The binder covered a face of β-strands and the adjoining loops on an ECF-subfamily RNA polymerase sigma-70 factor from Streptomycetaceae. This surface combined aromatic and aliphatic side chains with acidic ones, and was bordered by a cysteine-rich loop and a loop bearing a tryptophan.

Target sequence, possibly a single domain of the protein: METSTTGDRIPAEAVQILEALLNSDEPVHRALLAQIPHLRVTGRCTCSCASIDFGLDRSLVPAAAPSGNPVAEATVVDADGEPVGGVLVFAYDGYLSNLEVYAWGDDQISHLPSPDRLH

The binder was a nanobody (VHH), numbered here sequentially along its chain.

Starting sequence: QVQLQESGGGLVQPGGSLRLSCAASGFTSDNYAMGWFRQAPGKEREFVAASAFNSPLPNYADSVKGRFTISTDNAKNTVYLQMNSLNSGDTAVYYCAAQPFRRSVLRKVDSYAYWGQGTQVTVSS

Here is the predicted structure of the unmutated complex.
């Protein structure tokens, strides 16, 4: 059984990634950080990739100012420090929408990377 | 309805340059990846370049690294492939592809749900 399903709070690993990538002085990032406690899983792909769709009750927390997408990103590295993929954070209408995890090599990234692997 | 339309192909001399464009429409969100693939006569369709949306870290096939550059214009929902230092091995039909879903490996043909009709690039002396 998945550790999370549609409607569940987002996994701790996703929280860690979002907090690491949105930890900046930019006002947009600060506003998006405040949304994290309100996020729920609204979907996952049917593939084995680690990407997650988010939802939240928009009446509970203010929108961030308009910004382009992705609102944050990082390179995923392997144990040797070599880039193997990336993570992208998306927001729509000023609200966190999804965390995309993609791969460049032959292997999918099927589990959310620890923040130590994000450069 | 997602639609991809390539343009910019043509005949070019060895060492020359071309810029391909792919206009995308019909997406309901902007979280997608765009890729360029090519197919020479008698060969399998092969990866050329891809970019995750607005990512500064595009990826290239080894055979085109340093010569080709993928870029995007978000306002026009258009991806470009700048091809420099062309040689006869670059002769092929070039296809734009998109995966508007979060899917797997960005270098694989099977990861892409939507395809353009292709544009011919011919490098001849």
């Amino acid at each position: 059984m998945e550790t999370s399903t549609t409607g569940d709070r987002i996994p701790a690993e996703a929280v860690q990634i979002l907090e690491a990538l949105l930890n900046s002085d930019e006002p947009v990032h600060r506003a998006l950080l405040a949304q994290i406690p309100h996020l729920r899983v609204t979907g996952r792909c049917t593939c084995s990739c680690a990407s997650i769709d988010f939802g939240l009750d928009r009446s509970l927390v203010p929108a961030a100012a308009p910004s382009g997408n992705p609102v944050a990103e990082a390179t995923v590295v392997d144990a040797d420090g070599e880039p193997v993929g990336g993570v992208l954070v998306f927001a729509y209408d000023g609200y966190l929408s999804n965390l995309e995890v993609y791969a460049w090599g032959d292997d999918q990234i099927s589990h959310l990377p620890s923040p130590d692997r994000l450069h | 309805q997602v639609q991809l339309q390539e343009s910019g192909g043509g005949l070019v001399q060895p060492g020359g340059s071309l810029r391909l464009s792919c206009a995308a429409s019909g997406f309901t969100s902007d979280n997608y990846a765009m890729g360029w693939f090519r197919q020479a006569p008698g060969k399998e369709r092969e990866f050329v370049a891809a970019s995750a949306f607005n990512s500064p870290l595009p990826n290239y096939a080894d055979s085109v690294k340093g010569r080709f550059t993928i870029s995007t214009d978000n306002a026009k929902n258009t991806v470009y492939l700048q091809m420099n230092s062309l040689n006869s091995g670059d002769t092929a039909v070039y296809y734009c592809a998109a995966q508007p879903f979060r899917r797997s490996v960005l270098r694989k043909v099977d990861s892409y749900a939507y395809w353009g009709q292709g544009t011919q690039v011919t490098v001849s002396s």

All structures and binding effects were computed, and none was tested experimentally. Each variant was compared with the template, the best design up to that point.

## Variant 1: A52P and F101L

The first mutations were A52P in CDR2 and F101L in CDR3. Neither original residue had assignable contacts, because the starting design could not be placed reliably on the target.

The pair was predicted to strengthen binding and became the template. Binder Pro52 packed against target Leu88 and Tyr102, and binder Leu101 against those residues and Glu100. Compact nonpolar side chains probably suited this hydrophobic patch, although their separate contributions were unknown.

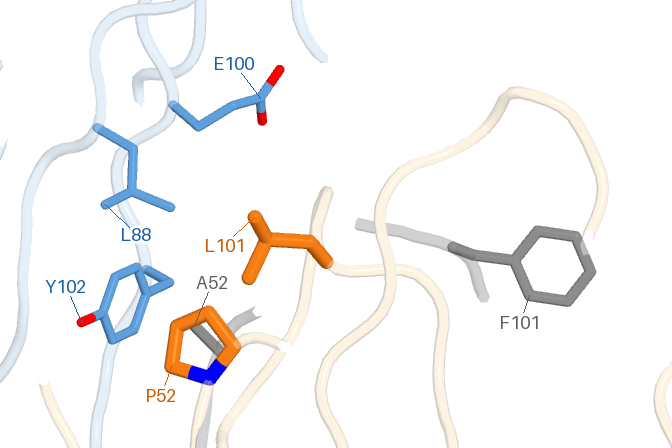
F101L and A52P near target Leu88, Glu100 and Tyr102, with the old binder laid onto the new pose (old side chains gray, new ones orange, target residues blue). The close-ups each come from a single predicted structure, whose polar contacts are dashed; only those that persist from model to model count as bonds in the text.

## Variant 2: L106F

L106F enlarged a CDR3 leucine that packed on target Tyr102 and Trp104 and shared a backbone hydrogen bond with target Ala103.

The model predicted weaker binding, and Leu106 stayed. Phenylalanine preserved the same interactions, while binder Asn31 gained a hydrogen bond to target Tyr92 and binder Ser55 reached target Pro70. These contacts did not explain the decline.

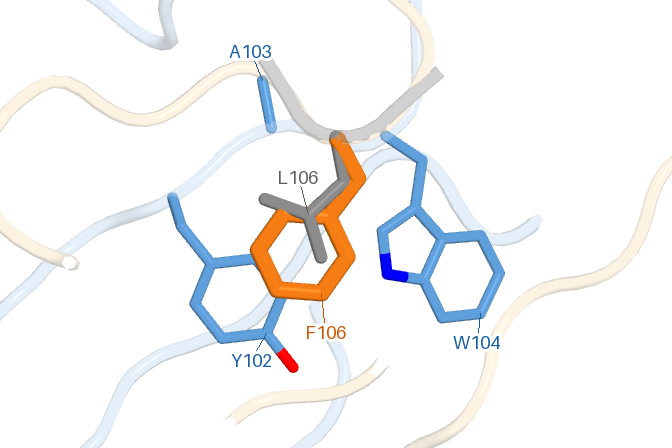
L106F beside target Tyr102, Ala103 and Trp104.

## Variant 3: V105P

In CDR3, V105P replaced a valine lying along the target loop from Gly105 to Gln108.

This mutation was predicted to strengthen binding and was carried forward. Proline retained the contacts with target Gly105, Asp106 and Asp107, but not Gln108. Binder Pro52 now reached target Trp104 and binder Ser104 packed on target Ala103, while binder Arg103 lost its interactions with target Cys47 and Gln108. The proline ring may have held CDR3 in a shape that matched the target loop.

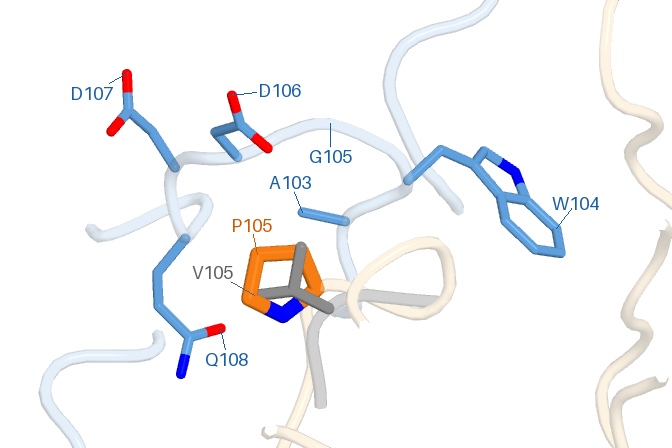
V105P along the target segment from Ala103 to Gln108.

## Variant 4: N59S

N59S shortened a CDR2 residue that rested against target Trp104.

Predicted binding weakened, so the template was unchanged. Serine still touched Trp104, but binder Ala50 and Pro52 no longer did, and binder Ser104 lost its packing on target Ala103. Asparagine's flat amide may have fitted the indole ring better.

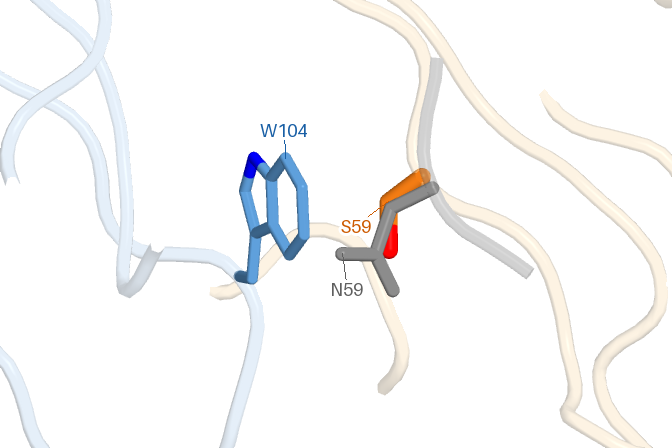
N59S next to target Trp104.

## Variant 5: R102H

R102H altered a CDR3 arginine that packed on target Cys45, Cys49, Ser51 and Glu100 and formed salt bridges with target Asp53 and Glu100.

Histidine was predicted to weaken binding and was not adopted. It kept only the contact with Cys45. Being shorter and mostly uncharged, it probably could neither reach nor complement the acidic pair.

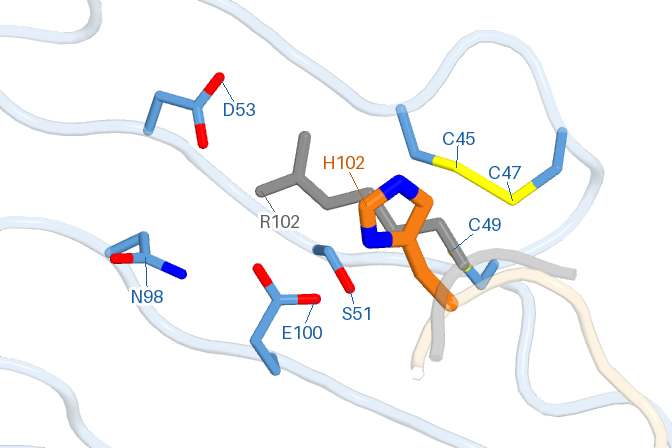
R102H among target Cys45, Cys47, Cys49, Ser51, Asp53, Asn98 and Glu100.

## Variant 6: A50M and N59H

A50M and N59H enlarged two CDR2 residues that both packed on target Trp104.

Together they were predicted to weaken binding, and both were discarded. Binder His59 packed on and hydrogen-bonded to target Tyr102 and Trp104, whereas Met50 only grazed Tyr102. Binder Phe47, Asn54 and Arg107 gained contacts, but Pro52 lost target Trp104 and Pro105 lost target Gly105. The added bulk may have shifted the binder, although neither mutation could be blamed individually.

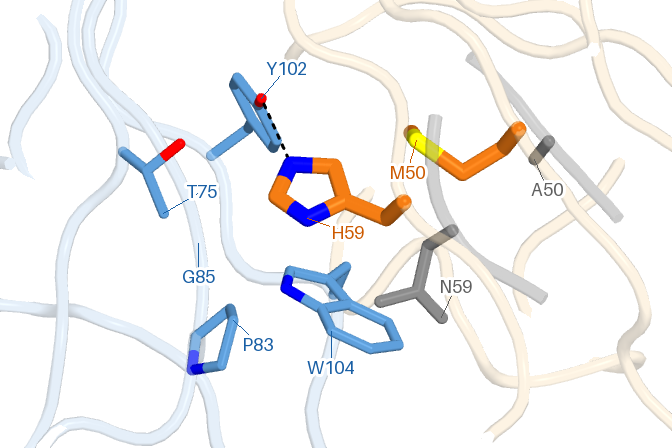
N59H and A50M with target Thr75, Pro83, Gly85, Tyr102 and Trp104.

## Variant 7: L57W and L101V

L57W changed a CDR2 leucine that packed on target Glu73 and Ala74, and L101V a CDR3 leucine that contacted target Glu100 in this template.

Predicted binding was essentially unchanged, and both leucines remained. Binder Trp57 packed only on Glu73, Val101 touched target Leu88 and Glu100, and binder Asn54 hydrogen-bonded to the backbone of target Asn69. Both positions seemed to tolerate another hydrophobic residue, unless opposing effects cancelled.

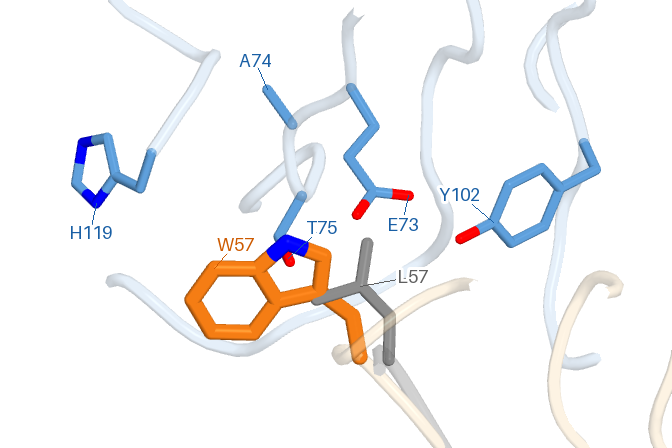
L57W with target Glu73, Ala74, Thr75, Tyr102 and His119.

## Variant 8: R102L

R102L placed a nonpolar residue at the CDR3 position where arginine lay against the target's cysteine-rich loop and paired with Asp53 and Glu100.

The mutation was predicted to weaken binding greatly and was rejected. The variant had no reliable docking position. Taken with the histidine result, this suggested that the site needed a long, positively charged side chain, and that hydrophobic packing could not substitute.

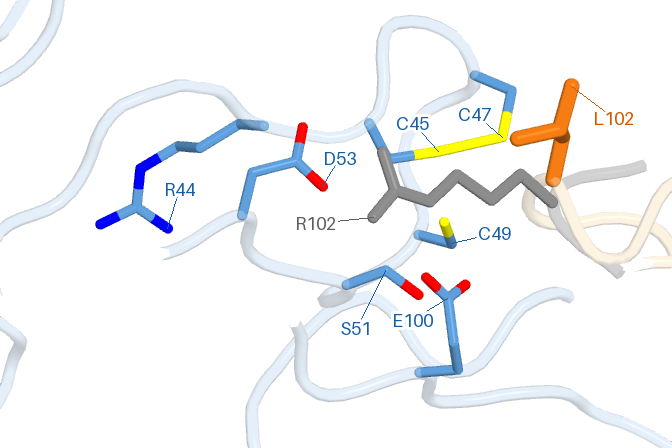
R102L laid onto the earlier design's pose, near target Arg44, Cys45, Cys47, Cys49, Ser51, Asp53 and Glu100.

## Variant 9: N54G and S104G

N54G removed a CDR2 side chain that only brushed target Asn69 and Pro70. S104G removed a CDR3 side chain from a residue that packed on target Tyr102 and Ala103 and hydrogen-bonded to the Ala103 backbone and, through its own backbone, to Gln108.

Stronger binding was predicted, and both glycines entered the template. Gly54 made only slight contact with target Pro70, as did Gly104 with target Gln108. Binder Pro105 gained packing on Gln108, while Ala50 and Pro52 lost target Trp104. The mostly lost contacts did not account for the improvement. One or both glycines may have allowed a more comfortable loop conformation.

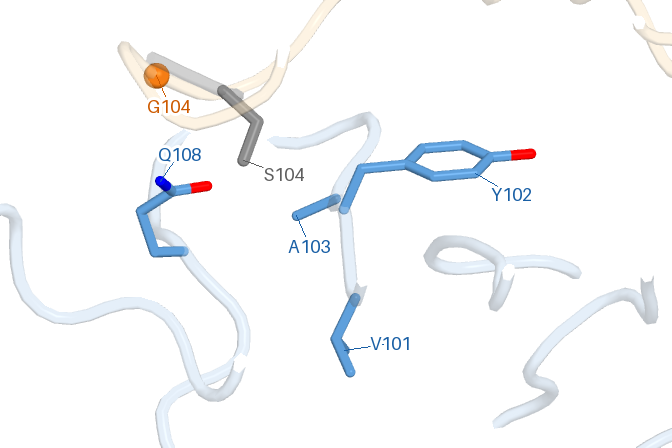
S104G near target Val101, Tyr102, Ala103 and Gln108.

## Variant 10: N59D and L101Q

N59D introduced a negative charge where the CDR2 asparagine met target Trp104. L101Q introduced an amide where the CDR3 leucine packed on target Glu100 and Tyr102.

A large loss of binding was predicted, and the template stood. The model could no longer place the binder with confidence. Aspartate may have been unfavorable beside the tryptophan and its acidic loop, or glutamine too polar for the hydrophobic patch, but the effects could not be separated.

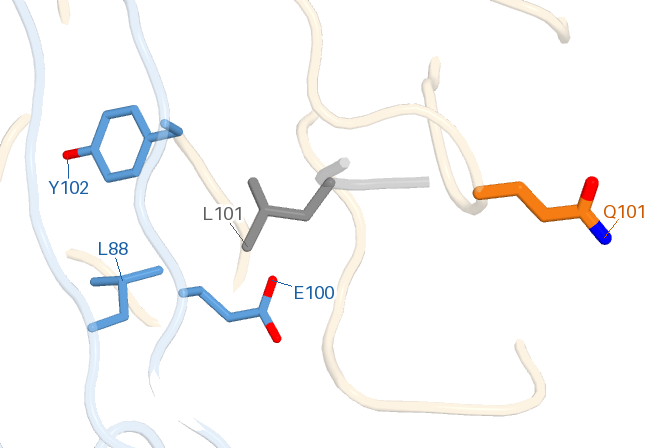
L101Q laid onto the earlier design's pose, near target Leu88, Glu100 and Tyr102.

## Variant 11: R103K

R103K exchanged basic residues at a CDR3 position that made only marginal contact with target Gln108.

It had no clear effect on predicted binding and was not retained. Lysine was equally peripheral, which probably explained the tolerance. Elsewhere, binder Asn31 gained a hydrogen bond to target Asn98.

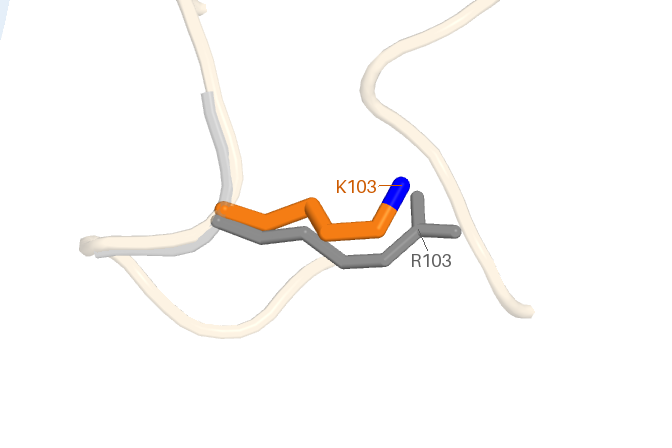
R103K, with no target residue close enough to be drawn.

## Variant 12: P56R

P56R replaced a CDR2 proline that packed on target Glu73.

Arginine was predicted to strengthen binding, giving a new template. Its backbone hydrogen-bonded to Glu73, and the bond between binder Asn31 and target Asn98 appeared again. Replacing proline supplied a backbone NH and more flexibility, either of which may have helped. No salt bridge was seen, so the role of the charge was uncertain.

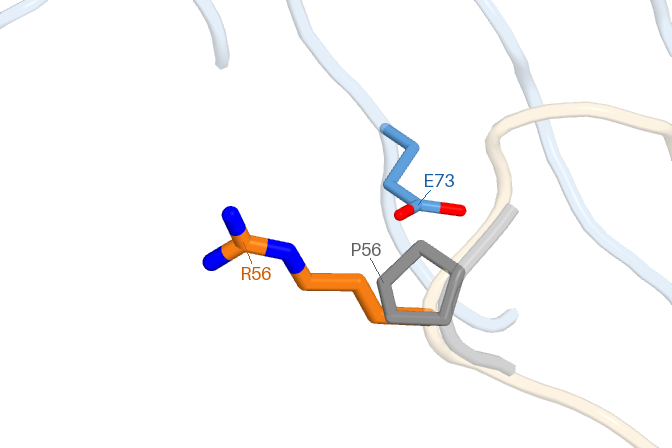
P56R beside target Glu73.

## Variant 13: A113D

A113D added a charge at a CDR3 position with no persistent target contact.

The prediction showed little change in binding, and Ala113 was kept. Aspartate also stayed off the interface, where a charge presumably mattered little.

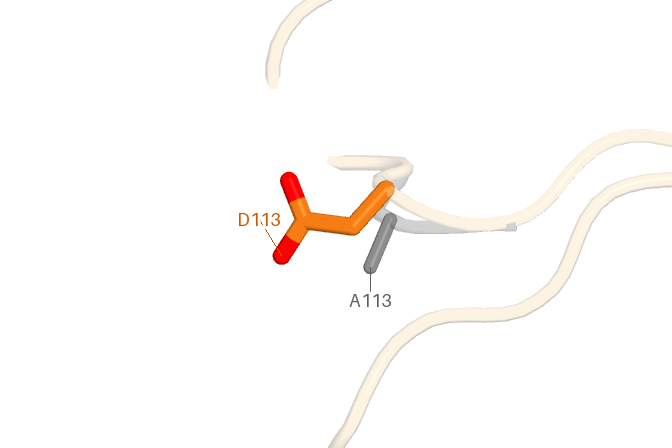
A113D, with no target residue near enough to appear.

## Variant 14: D30F

D30F replaced a CDR1 aspartate that hydrogen-bonded to target Asn69 and Tyr92 and packed on both, as well as on Phe90.

Binding was predicted to stay about the same, and the mutation was not taken up. Phenylalanine made no lasting contact with the target. The aspartate's interactions therefore appeared dispensable, perhaps because exposed hydrogen bonds compete with water.

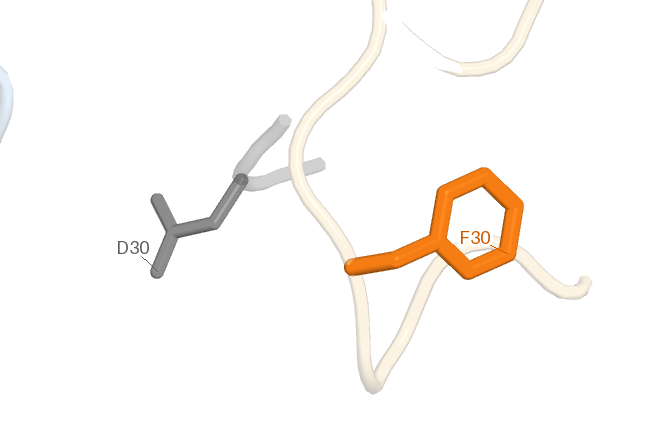
D30F with the old binder laid onto the new pose and no target residue close enough to be drawn.

## Variant 15: N31L and L57S

N31L changed a CDR1 asparagine that packed on target Phe90 and hydrogen-bonded to Tyr92 and Asn98. L57S changed the CDR2 leucine on target Glu73 and Ala74.

The pair left predicted binding much as it was, so the template was retained. Binder Leu31 packed on target Phe90 and Glu100, while Ser57 lightly touched target Glu73, Thr75, Tyr102 and Trp104. New packing may have offset the lost interactions, or both positions may simply have been permissive.

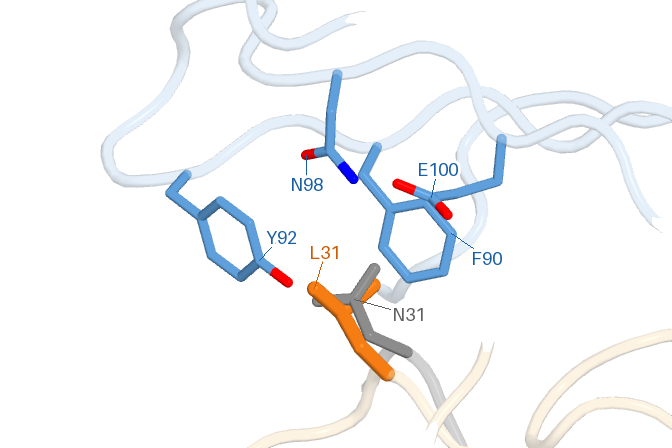
N31L near target Phe90, Tyr92, Asn98 and Glu100.

## The final design

Variant 12 was the best design overall, carrying A52P, N54G, P56R, F101L, S104G and V105P. It had a confidently modelled interface and was predicted to bind far more strongly than the starting design.

Final sequence: QVQLQESGGGLVQPGGSLRLSCAASGFTSDNYAMGWFRQAPGKEREFVAASPFGSRLPNYADSVKGRFTISTDNAKNTVYLQMNSLNSGDTAVYYCAAQPLRRGPLRKVDSYAYWGQGTQVTVSS

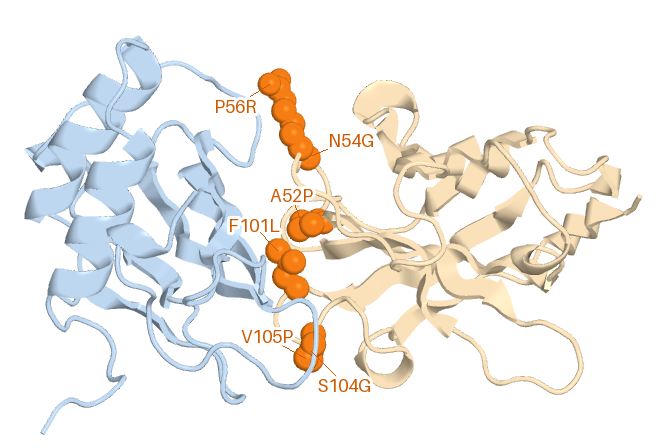
The final complex, with the target pale blue, the binder pale orange and the side chains that differ from the start as orange spheres.

## What the target favored

The predictions most clearly favored a long, positive side chain at binder position 102, where arginine paired with target Asp53 and Glu100. They also favored compact nonpolar residues, binder Pro52 and Leu101, on the patch around target Leu88 and Tyr102. The target segment from Ala103 to Gln108 was best matched by binder Pro105, Leu106 and Arg107, the last two making backbone hydrogen bonds, with Asn59 against target Trp104.

Glycines at binder positions 54 and 104 were favored as a pair, and arginine was preferred to proline at 56, beside target Glu73. Binder positions 30, 31, 57, 103 and 113 tolerated the substitutions tried.

The predictions argued against histidine or leucine at binder position 102, phenylalanine at 106 and serine at 59. They also disfavored added bulk at 50 and 59 together and, strongly, aspartate at 59 combined with glutamine at 101.